# Fitting a minibinder to the small subunit of acetolactate synthase

The surface this binder covers is made of a helix, an exposed strand edge and the loops around them, along with a neighbouring patch from further down the target's chain. It belongs to the small subunit of acetolactate synthase from Pseudomonadota, the regulatory part of an enzyme in branched-chain amino acid synthesis.

Target sequence: MKHIISVLLENEPGALSRVVGLFSARGYNIETLTVAPTEDSSLSRLTIVSIGSDDVIEQITKHLNRLIEVVKVVDLTEGAHIERELMLIKVRAVGKEREEMKRMADIFRGRIIDVTEKTYTMELTGASDKLDAFIQALDATAILETVRTGSSGIGRGERILKV

Starting binder, 67 residues: SEELRARNAAEGRRLMQAGARAADRILAAFYASGDKDHRLLISLRLHRDPDSVEITVIVERKPRPGQ

Computed backbone of the complex, before any changes:
């Protein structure tokens, strides 16, 4: 089962590695891990996507809460949440392909952010399965370069992840 | 075999740990720089067959008011 776990982490040397170590010690692979600083220069927000049983993820969450560097942990998967991932994708767009690629971008509400005589670079934001569907809808030979950030997640409503 | 699958899963976990160590170093350097003009995002993604961990680092100018 896919779990999206959000962690508020102190910016200490090795803190990210210690978090990853807890997943590794339990035999769970992290599919993606995304980290960025928050508005507080001492804190970073971490989003982890992992596949595992509810029981094991619950245990990992309890262990994460014991780490000195971990300020807060929430498993977003079972609650109302927003998940978004950014993808930048460069495609071949020559001849008739140029109109098709523009239609594909429009259908998936992506943006063409760079245009050359032979390529488009597109920006898409959405849930990971939306980005996967976009890639699957394209001719694989037309995809020149793809960069994906991994998911960031946040709870809906008044719930906040704070100190 | 079951043993081969277990060995391959362990390799993915080892690669993710190595990626996390690299990410820790990048974060430390970014914070030590005192930069206030840019934002940083680091992502680690596990790929299988063959096992690898992709590290993505994005550095982008912070938006100004009205942009």
């Amino acid at each position: 089962m896919k779990h999206i776990i959000s962690v508020l982490l102190e910016n200490e040397p090795g803190a990210l590695s210690r978090v990853v170590g807890l997943f590794s010690a339990r035999g769970y692979n992290i599919e993606t891990l995304t980290v960025a600083p928050t508005e507080d220069s001492s804190l970073s927000r971490l989003t982890i996507v992992s596949i595992g049983s509810d029981d094991v993820i619950e245990q990992i969450t309890k262990h994460l809460n014991r780490l000195i560097e971990v300020v807060k942990v929430v498993d977003l998967t079972e609650g109302a949440h927003i998940e978004r991932e950014l993808m930048l994708i460069k495609v071949r767009a020559v001849g008739k392909e140029r109109e098709e690629m523009k239609r594909m971008a429009d259908i998936f509400r992506g943006r063409i952010i760079d245009v050359t005589e032979k390529t488009y670079t597109m920006e898409l934001t959405g849930a990971s399965d939306k980005l996967d569907a976009f890639i699957q809808a394209l001719d694989a030979t037309a995809i020149l370069e793809t960069v994906r950030t991994g998911s960031s997640g946040i709870g809906r409503g008044e719930r906040i992840l704070k100190v | 075999s079951e043993e081969l699958r277990a060995r391959n899963a362990a390799e993915g976990r080892r690669l993710m740990q190595a990626g996390a160590r690299a990410a820790d170093r990048i974060l430390a350097a970014f914070y030590a720089s005192g930069d206030k003009d840019h934002r940083l995002l680091i992502s680690l993604r596990l790929h299988r067959d063959p096992d690898s961990v992709e590290i993505t680092v994005i550095v982008e100018r912070k938006p100004r008011p009205g942009q």

The binder lays its helix across the target's helix and nearby loops, while its first strand pairs with the target's strand edge through backbone hydrogen bonds to E31, L33 and V35. Structures and outcomes alike are computed, not measured, with each change's effect inferred from the modelled interface. Every variant alters the binder and is compared with the running best from which it is made, initially the starting design.

## The binder's helix and the paired strands

The first change, Y31L, replaces a helix tyrosine that hydrogen-bonds to target N11 and S44 and rests against N11 and P37. Assessed with this change, the binder is predicted to outperform the starting design by a wide margin. Leucine gives up the hydrogen bonds but still touches target N11 and P37, and binder L27 now meets P37 too. A smaller nonpolar side chain may let this end of the helix settle against the proline ring. Y31L is carried forward as the running best.

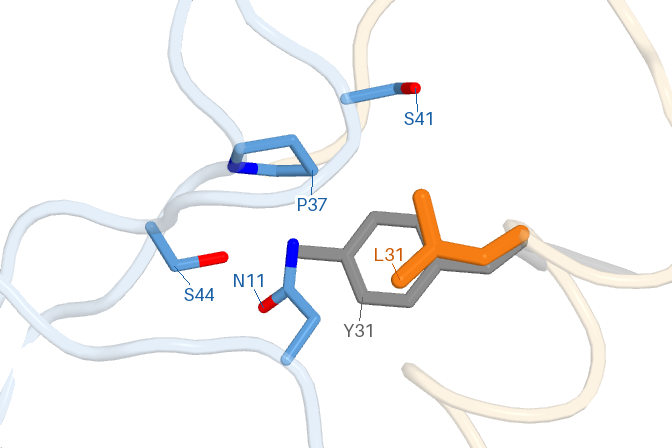
Y31L beside target N11, P37, S41 and S44, with the old side chain in gray, the new one in orange and target residues in blue. Only one of the repeated predictions is pictured each time, with dashes for its possible hydrogen bonds; some don't hold up in repeat predictions, and the text doesn't count them.

L27P+L41M alters the helix leucine that touches target P37 and a strand leucine that lies against target T34. When the pair is introduced into the running best, predicted binding declines sharply. The binder can no longer be placed reliably on the target. Proline lacks the backbone NH that a helix needs, making it the likelier cause, but this variant does not separate the changes. Neither is kept.

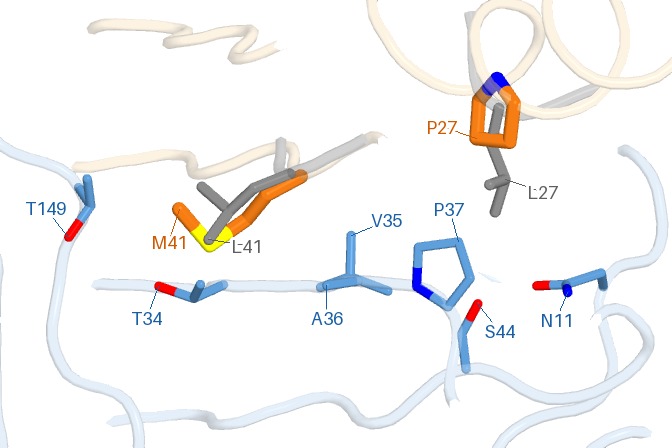
L27P+L41M, with target residues including N11, T34, P37 and T149.

M16W enlarges a helix residue in contact with target I30. The variant is expected to leave the binder about as able to bind as before. Tryptophan reaches target V20 as well as I30, but binder R13 loses its packing against target G27, and binder Q17 parts from target S24. Gains and losses may cancel, and methionine stays.

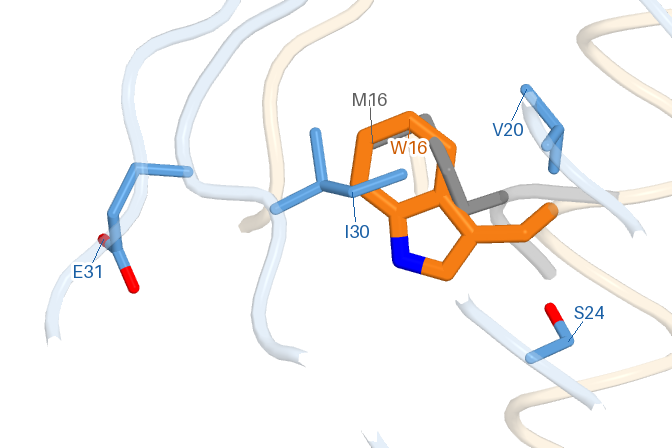
M16W near target V20, S24, I30 and E31.

L27F puts an aromatic ring in place of the leucine beside target P37. The binder bearing it is predicted to fall far short of the running best. Phenylalanine touches target N11 and P37, but binder I42 loses its side-chain contact with target V35. The larger ring may disturb the fit of the neighbouring strand, so leucine is retained.

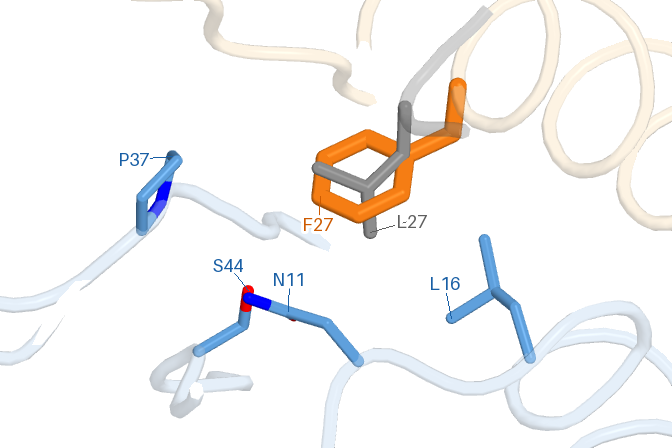
L27F among target N11, L16, P37 and S44.

I42E changes a strand residue whose backbone pairs with target V35 and whose side chain leans on that same valine. With this variant, binding is expected to decrease relative to the running best. The backbone pairing survives, but the side-chain contact disappears, as does the hydrogen bond from binder S43 to target T34. A carboxylate is probably a poor neighbour for valine, and the change is dropped.

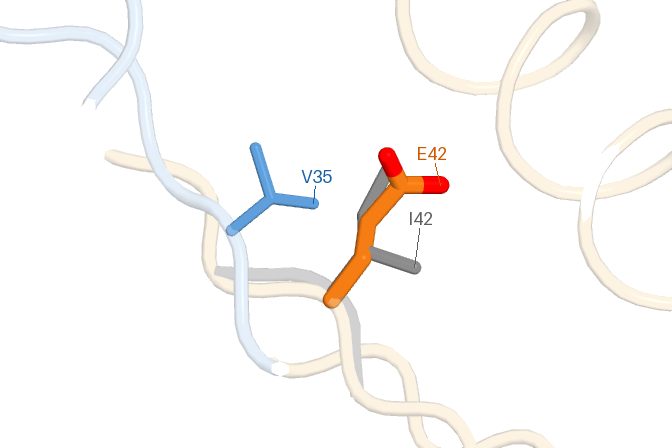
I42E opposite target V35.

Through L27E, the leucine against target P37 becomes an acid, and modelled affinity falls steeply. No dependable arrangement of the complex emerges, so there are no new contacts to read. Burying a charge beside the proline would plausibly be costly. Taken with the phenylalanine result, this suggests that both size and nonpolar character matter here. The running best still carries only Y31L.

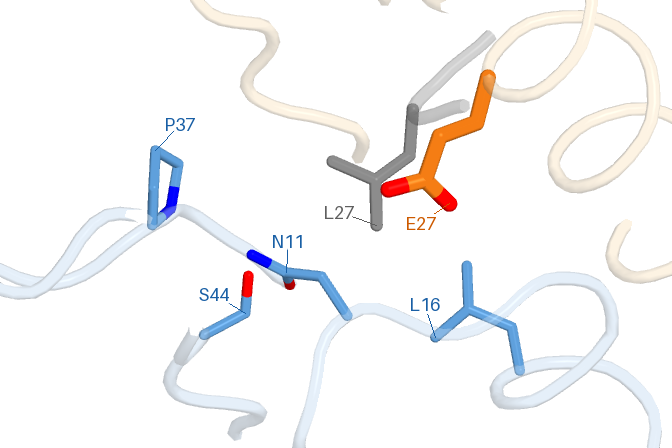
L27E with target N11, L16, P37 and S44.

## Along the target's helix

D24Y removes a binder aspartate that nestles against target G14 and L16, hydrogen-bonding to the backbone of L16 and S17 and to the S17 side chain. On assessment, the binder is predicted to perform much like the running best. Tyrosine makes none of those bonds and instead lies against target E12 and P13 in the adjoining loop. This new packing may compensate for the lost polar contacts, but the change is not adopted.

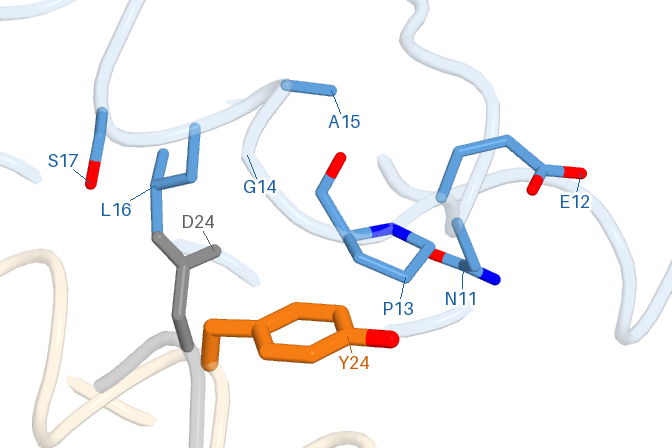
D24Y beside the target segment from N11 to S17, including E12 and P13.

D24N replaces the same hydrogen-bonding aspartate with its neutral amide. When it enters the running best, computed binding declines. Asparagine stays against target G14 and L16 but loses the hydrogen bonds. The first turn of a helix exposes backbone NH groups that suit a carboxylate, and asparagine appears to surrender this interaction without gaining tyrosine's alternative contacts. Similar shape does not guarantee a similar role, and aspartate stays.

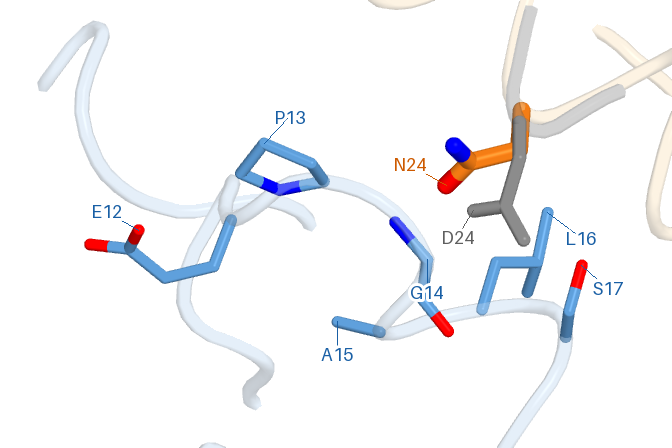
D24N beside the target segment from E12 to S17, including G14 and L16.

Q17E+I42E makes acids of the helix glutamine that hydrogen-bonds to target S24 and the strand isoleucine against target V35. The variant is predicted to leave the binder much less able to bind, and is set aside. Both glutamates keep their predecessors' contacts, although binder S43 loses its bond to target T34 and binder L46 its packing against target E31. The drop exceeds that for I42E alone, which suggests an added cost from Q17E in this setting, though the contacts do not show clearly why.

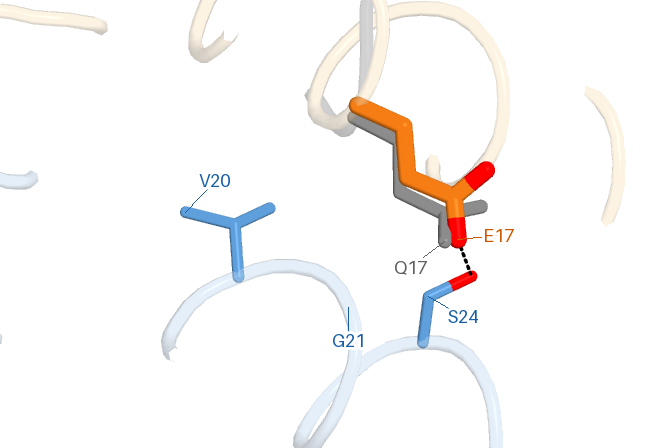
The Q17E change of the pair, near target V20, G21 and S24.

A23E lengthens a helix alanine that only grazes target L16. The binder bearing this change is predicted to underperform the running best badly. Glutamate brushes target L16, L33 and V35 without making firm contact, and binder Q17 loses its hydrogen bond to target S24. These nonpolar neighbours probably offer nothing to repay the cost of stripping water from a charge. Alanine remains.

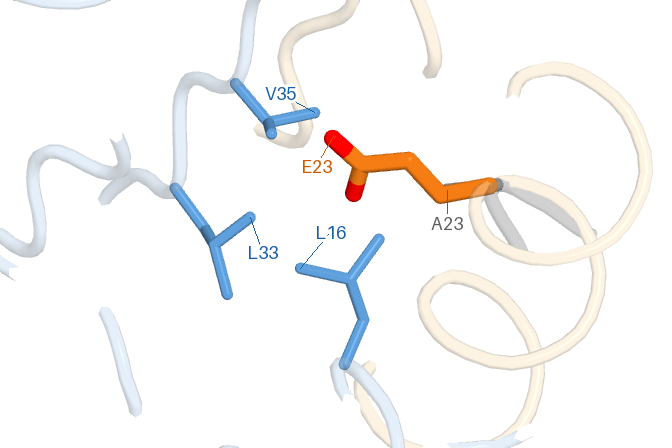
A23E facing target L16, L33 and V35.

## Side chains of the binder's first strand

S43F replaces a serine that hydrogen-bonds to target T34 and to the backbone of target T149, a residue it also rests against. Once this variant is considered, binding is expected to decrease, so it is not kept. Phenylalanine touches target T34, but the hydrogen bonds and the T149 contact are gone, and binder L41 no longer meets T34. The rigid ring may fit poorly between the threonines.

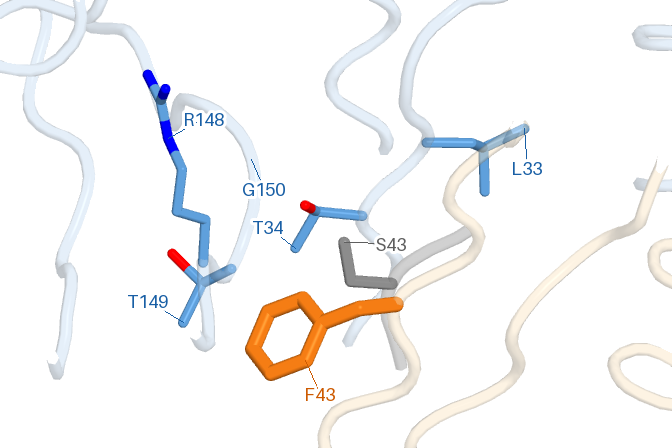
S43F near target L33, T34, R148, T149 and G150.

With S43L, the serine between target T34 and T149 becomes a leucine, and predicted affinity holds about steady. Leucine also loses the hydrogen bonds and the contact of binder L41 with target T34. However, it touches both threonines, and binder R45 gains a bond to the backbone of target R148. Spanning the threonines may therefore matter more than whether the side chain is polar. Serine stays in the running best.

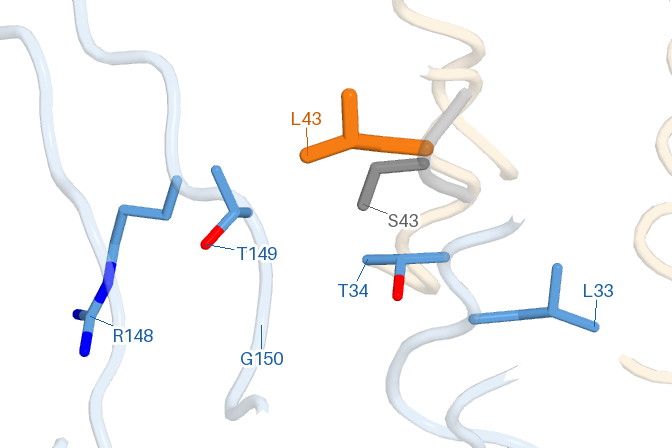
S43L with target T34, T149 and their neighbours.

R45D reverses the charge of a binder arginine that lies against target T32 and R148 and forms a salt bridge with target E85. Assessed in the model, the binder underperforms the running best. Aspartate keeps only the T32 contact. Removing a positive charge near target R148 should ease repulsion, but losing the salt bridge and the arginine's reach apparently costs more. Arginine is retained.

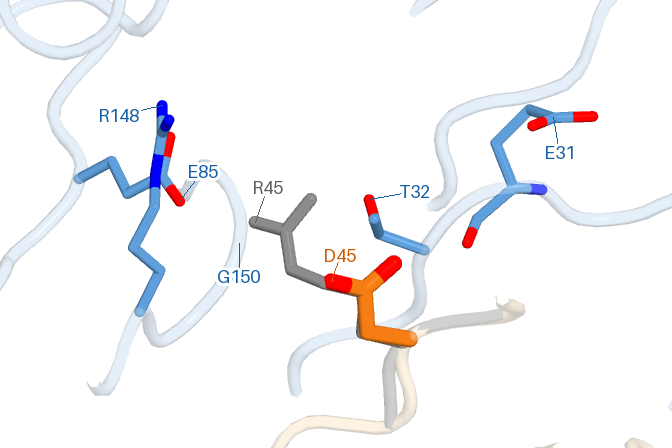
R45D among target E31, T32, E85, R148 and G150.

L46M swaps a leucine that touches target E31 and pairs with its backbone. When methionine is introduced, predicted binding is essentially unchanged. Both interactions persist, which suggests that either side chain can serve where the backbone supplies the hydrogen bonding. The running best keeps leucine.

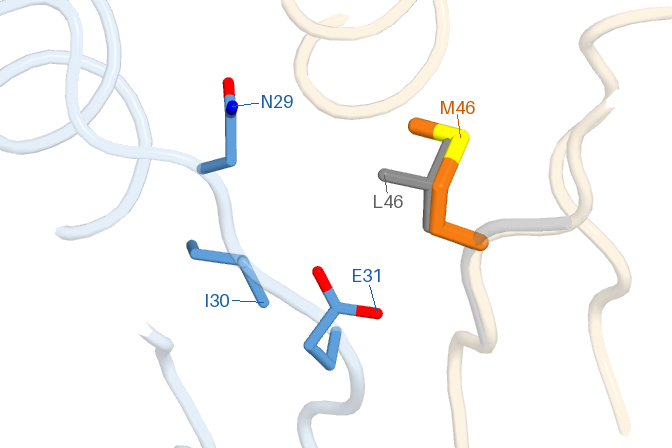
L46M beside target N29, I30 and E31.

## Across the interface and around its rim

D24N+L41R changes the aspartate bonded to target L16 and S17 together with the leucine against target T34. The variant is expected to leave the binder far less able to bind, and it yields no trustworthy bound structure. D24N alone carries a smaller predicted penalty, so a long, charged arginine at binder position 41 may add to it, although L41R is not tested alone. The pair is discarded.

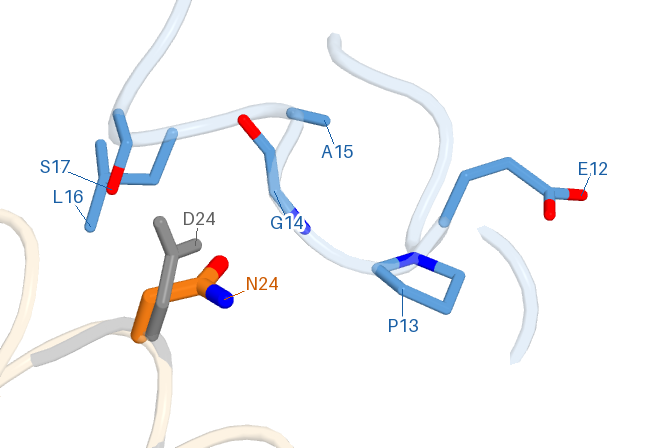
The D24N change of the pair, with target residues E12 through S17.

T56I alters a threonine on the binder's second strand that only skims target V147 and R148. The binder bearing it is predicted to outperform the running best. Isoleucine sits firmly against target V147, R148 and T149. Like threonine it is beta-branched and suits a strand, but its larger nonpolar surface probably fills the space better. T56I joins Y31L in the running best.

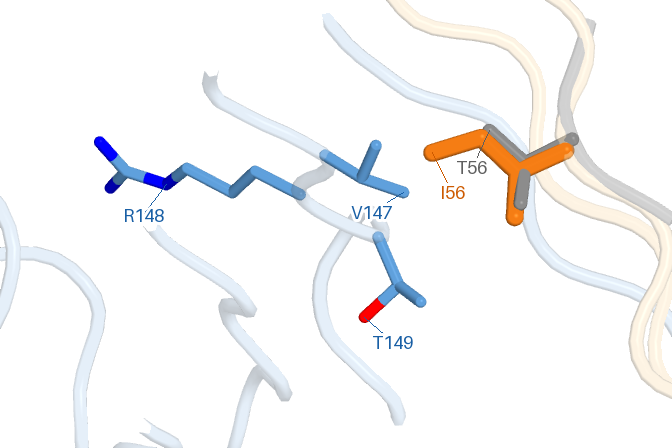
T56I opposite target V147, R148 and T149.

R13H shortens a helix arginine that touches target S24 and G27 and hydrogen-bonds to target N29 and the G27 backbone. With histidine in place, binding is expected to stay level with the running best. The ring keeps the packing without the hydrogen bonds, while binder M16 gains contact with target V20. Those bonds may contribute little overall, or be offset by the new contact. The change is not carried forward.

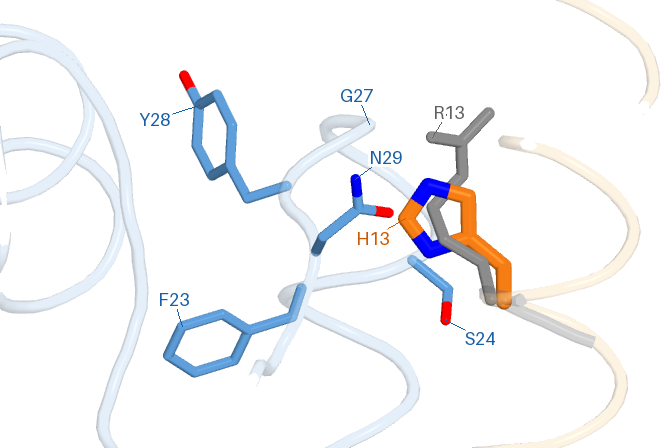
R13H near target F23, S24, G27, Y28 and N29.

D51P+R61P places prolines in a binder loop and in the second strand, at positions with no consistent target contact. Through this pair, the binder's computed affinity rises. Neither proline makes a lasting contact with the target, so the contacts do not explain the gain. Proline restricts the backbone and might help hold the binder in its bound shape, but neither change can be credited alone. Both enter the running best.

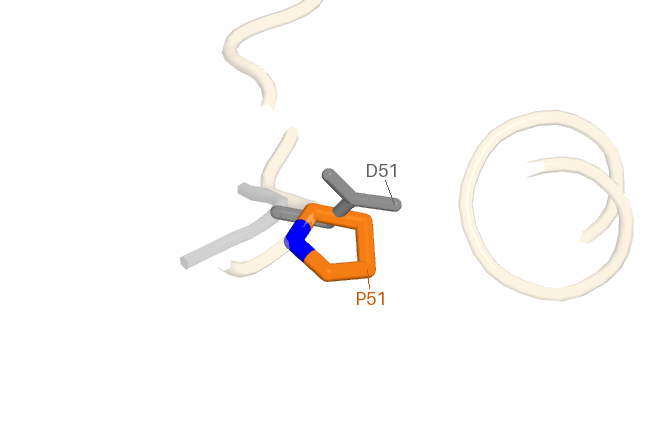
The D51P change of the pair, with no target residue near enough to be drawn.

I42N puts a small polar side chain in place of the isoleucine that leans on target V35. Assessed against the running best, the binder is predicted to do far worse. Backbone pairing remains, but the side-chain contact with V35 is lost, and the hydrogen bonds of binder S43 and R45 shift or disappear. Since neutral asparagine and charged glutamate are both disfavoured, the position probably needs a nonpolar side chain. Isoleucine stays.

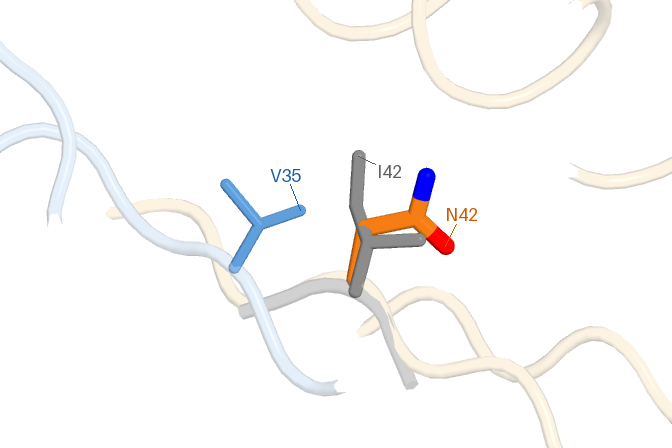
I42N next to target V35.

## What this target wants from a binder

The best design of the series carries Y31L+D51P+T56I+R61P and is predicted to bind far better than the start.

Final sequence: SEELRARNAAEGRRLMQAGARAADRILAAFLASGDKDHRLLISLRLHRDPPSVEIIVIVEPKPRPGQ

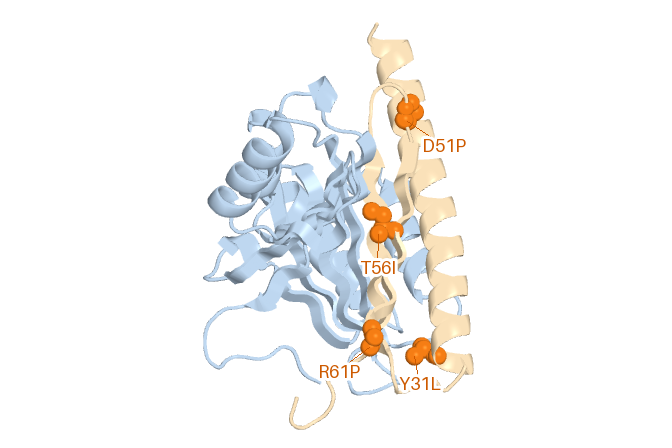
The whole final complex, with the target in pale blue, the binder in pale orange and side chains that differ from the start as orange spheres.

The predictions favor a binder strand paired with target E31, L33 and V35, supported by aliphatic side chains of suitable size. These are leucines at binder positions 27 and 31 around target P37, isoleucine at 42 against target V35, and isoleucine at 56 over target V147 to T149. Binder position 23 does better as alanine than as glutamate beside the target's nonpolar L16, L33 and V35.

Charge is favored where it has a partner: binder D24 at the start of the target's helix, and binder R45 beside target E85. Tyrosine is a comparable alternative at 24, through different contacts. Binder position 43 accepts serine or leucine, each reaching target T34 and T149. Positions 13, 16 and 46 tolerate the replacements tried, and the prolines at 51 and 61 are favored as a pair.

The predictions argue against glutamate at binder positions 23 and 27, polar side chains at 42, phenylalanine at 27 or 43, asparagine at 24 and aspartate at 45. Proline within the helix is also best avoided, though the evidence for that comes from a paired change.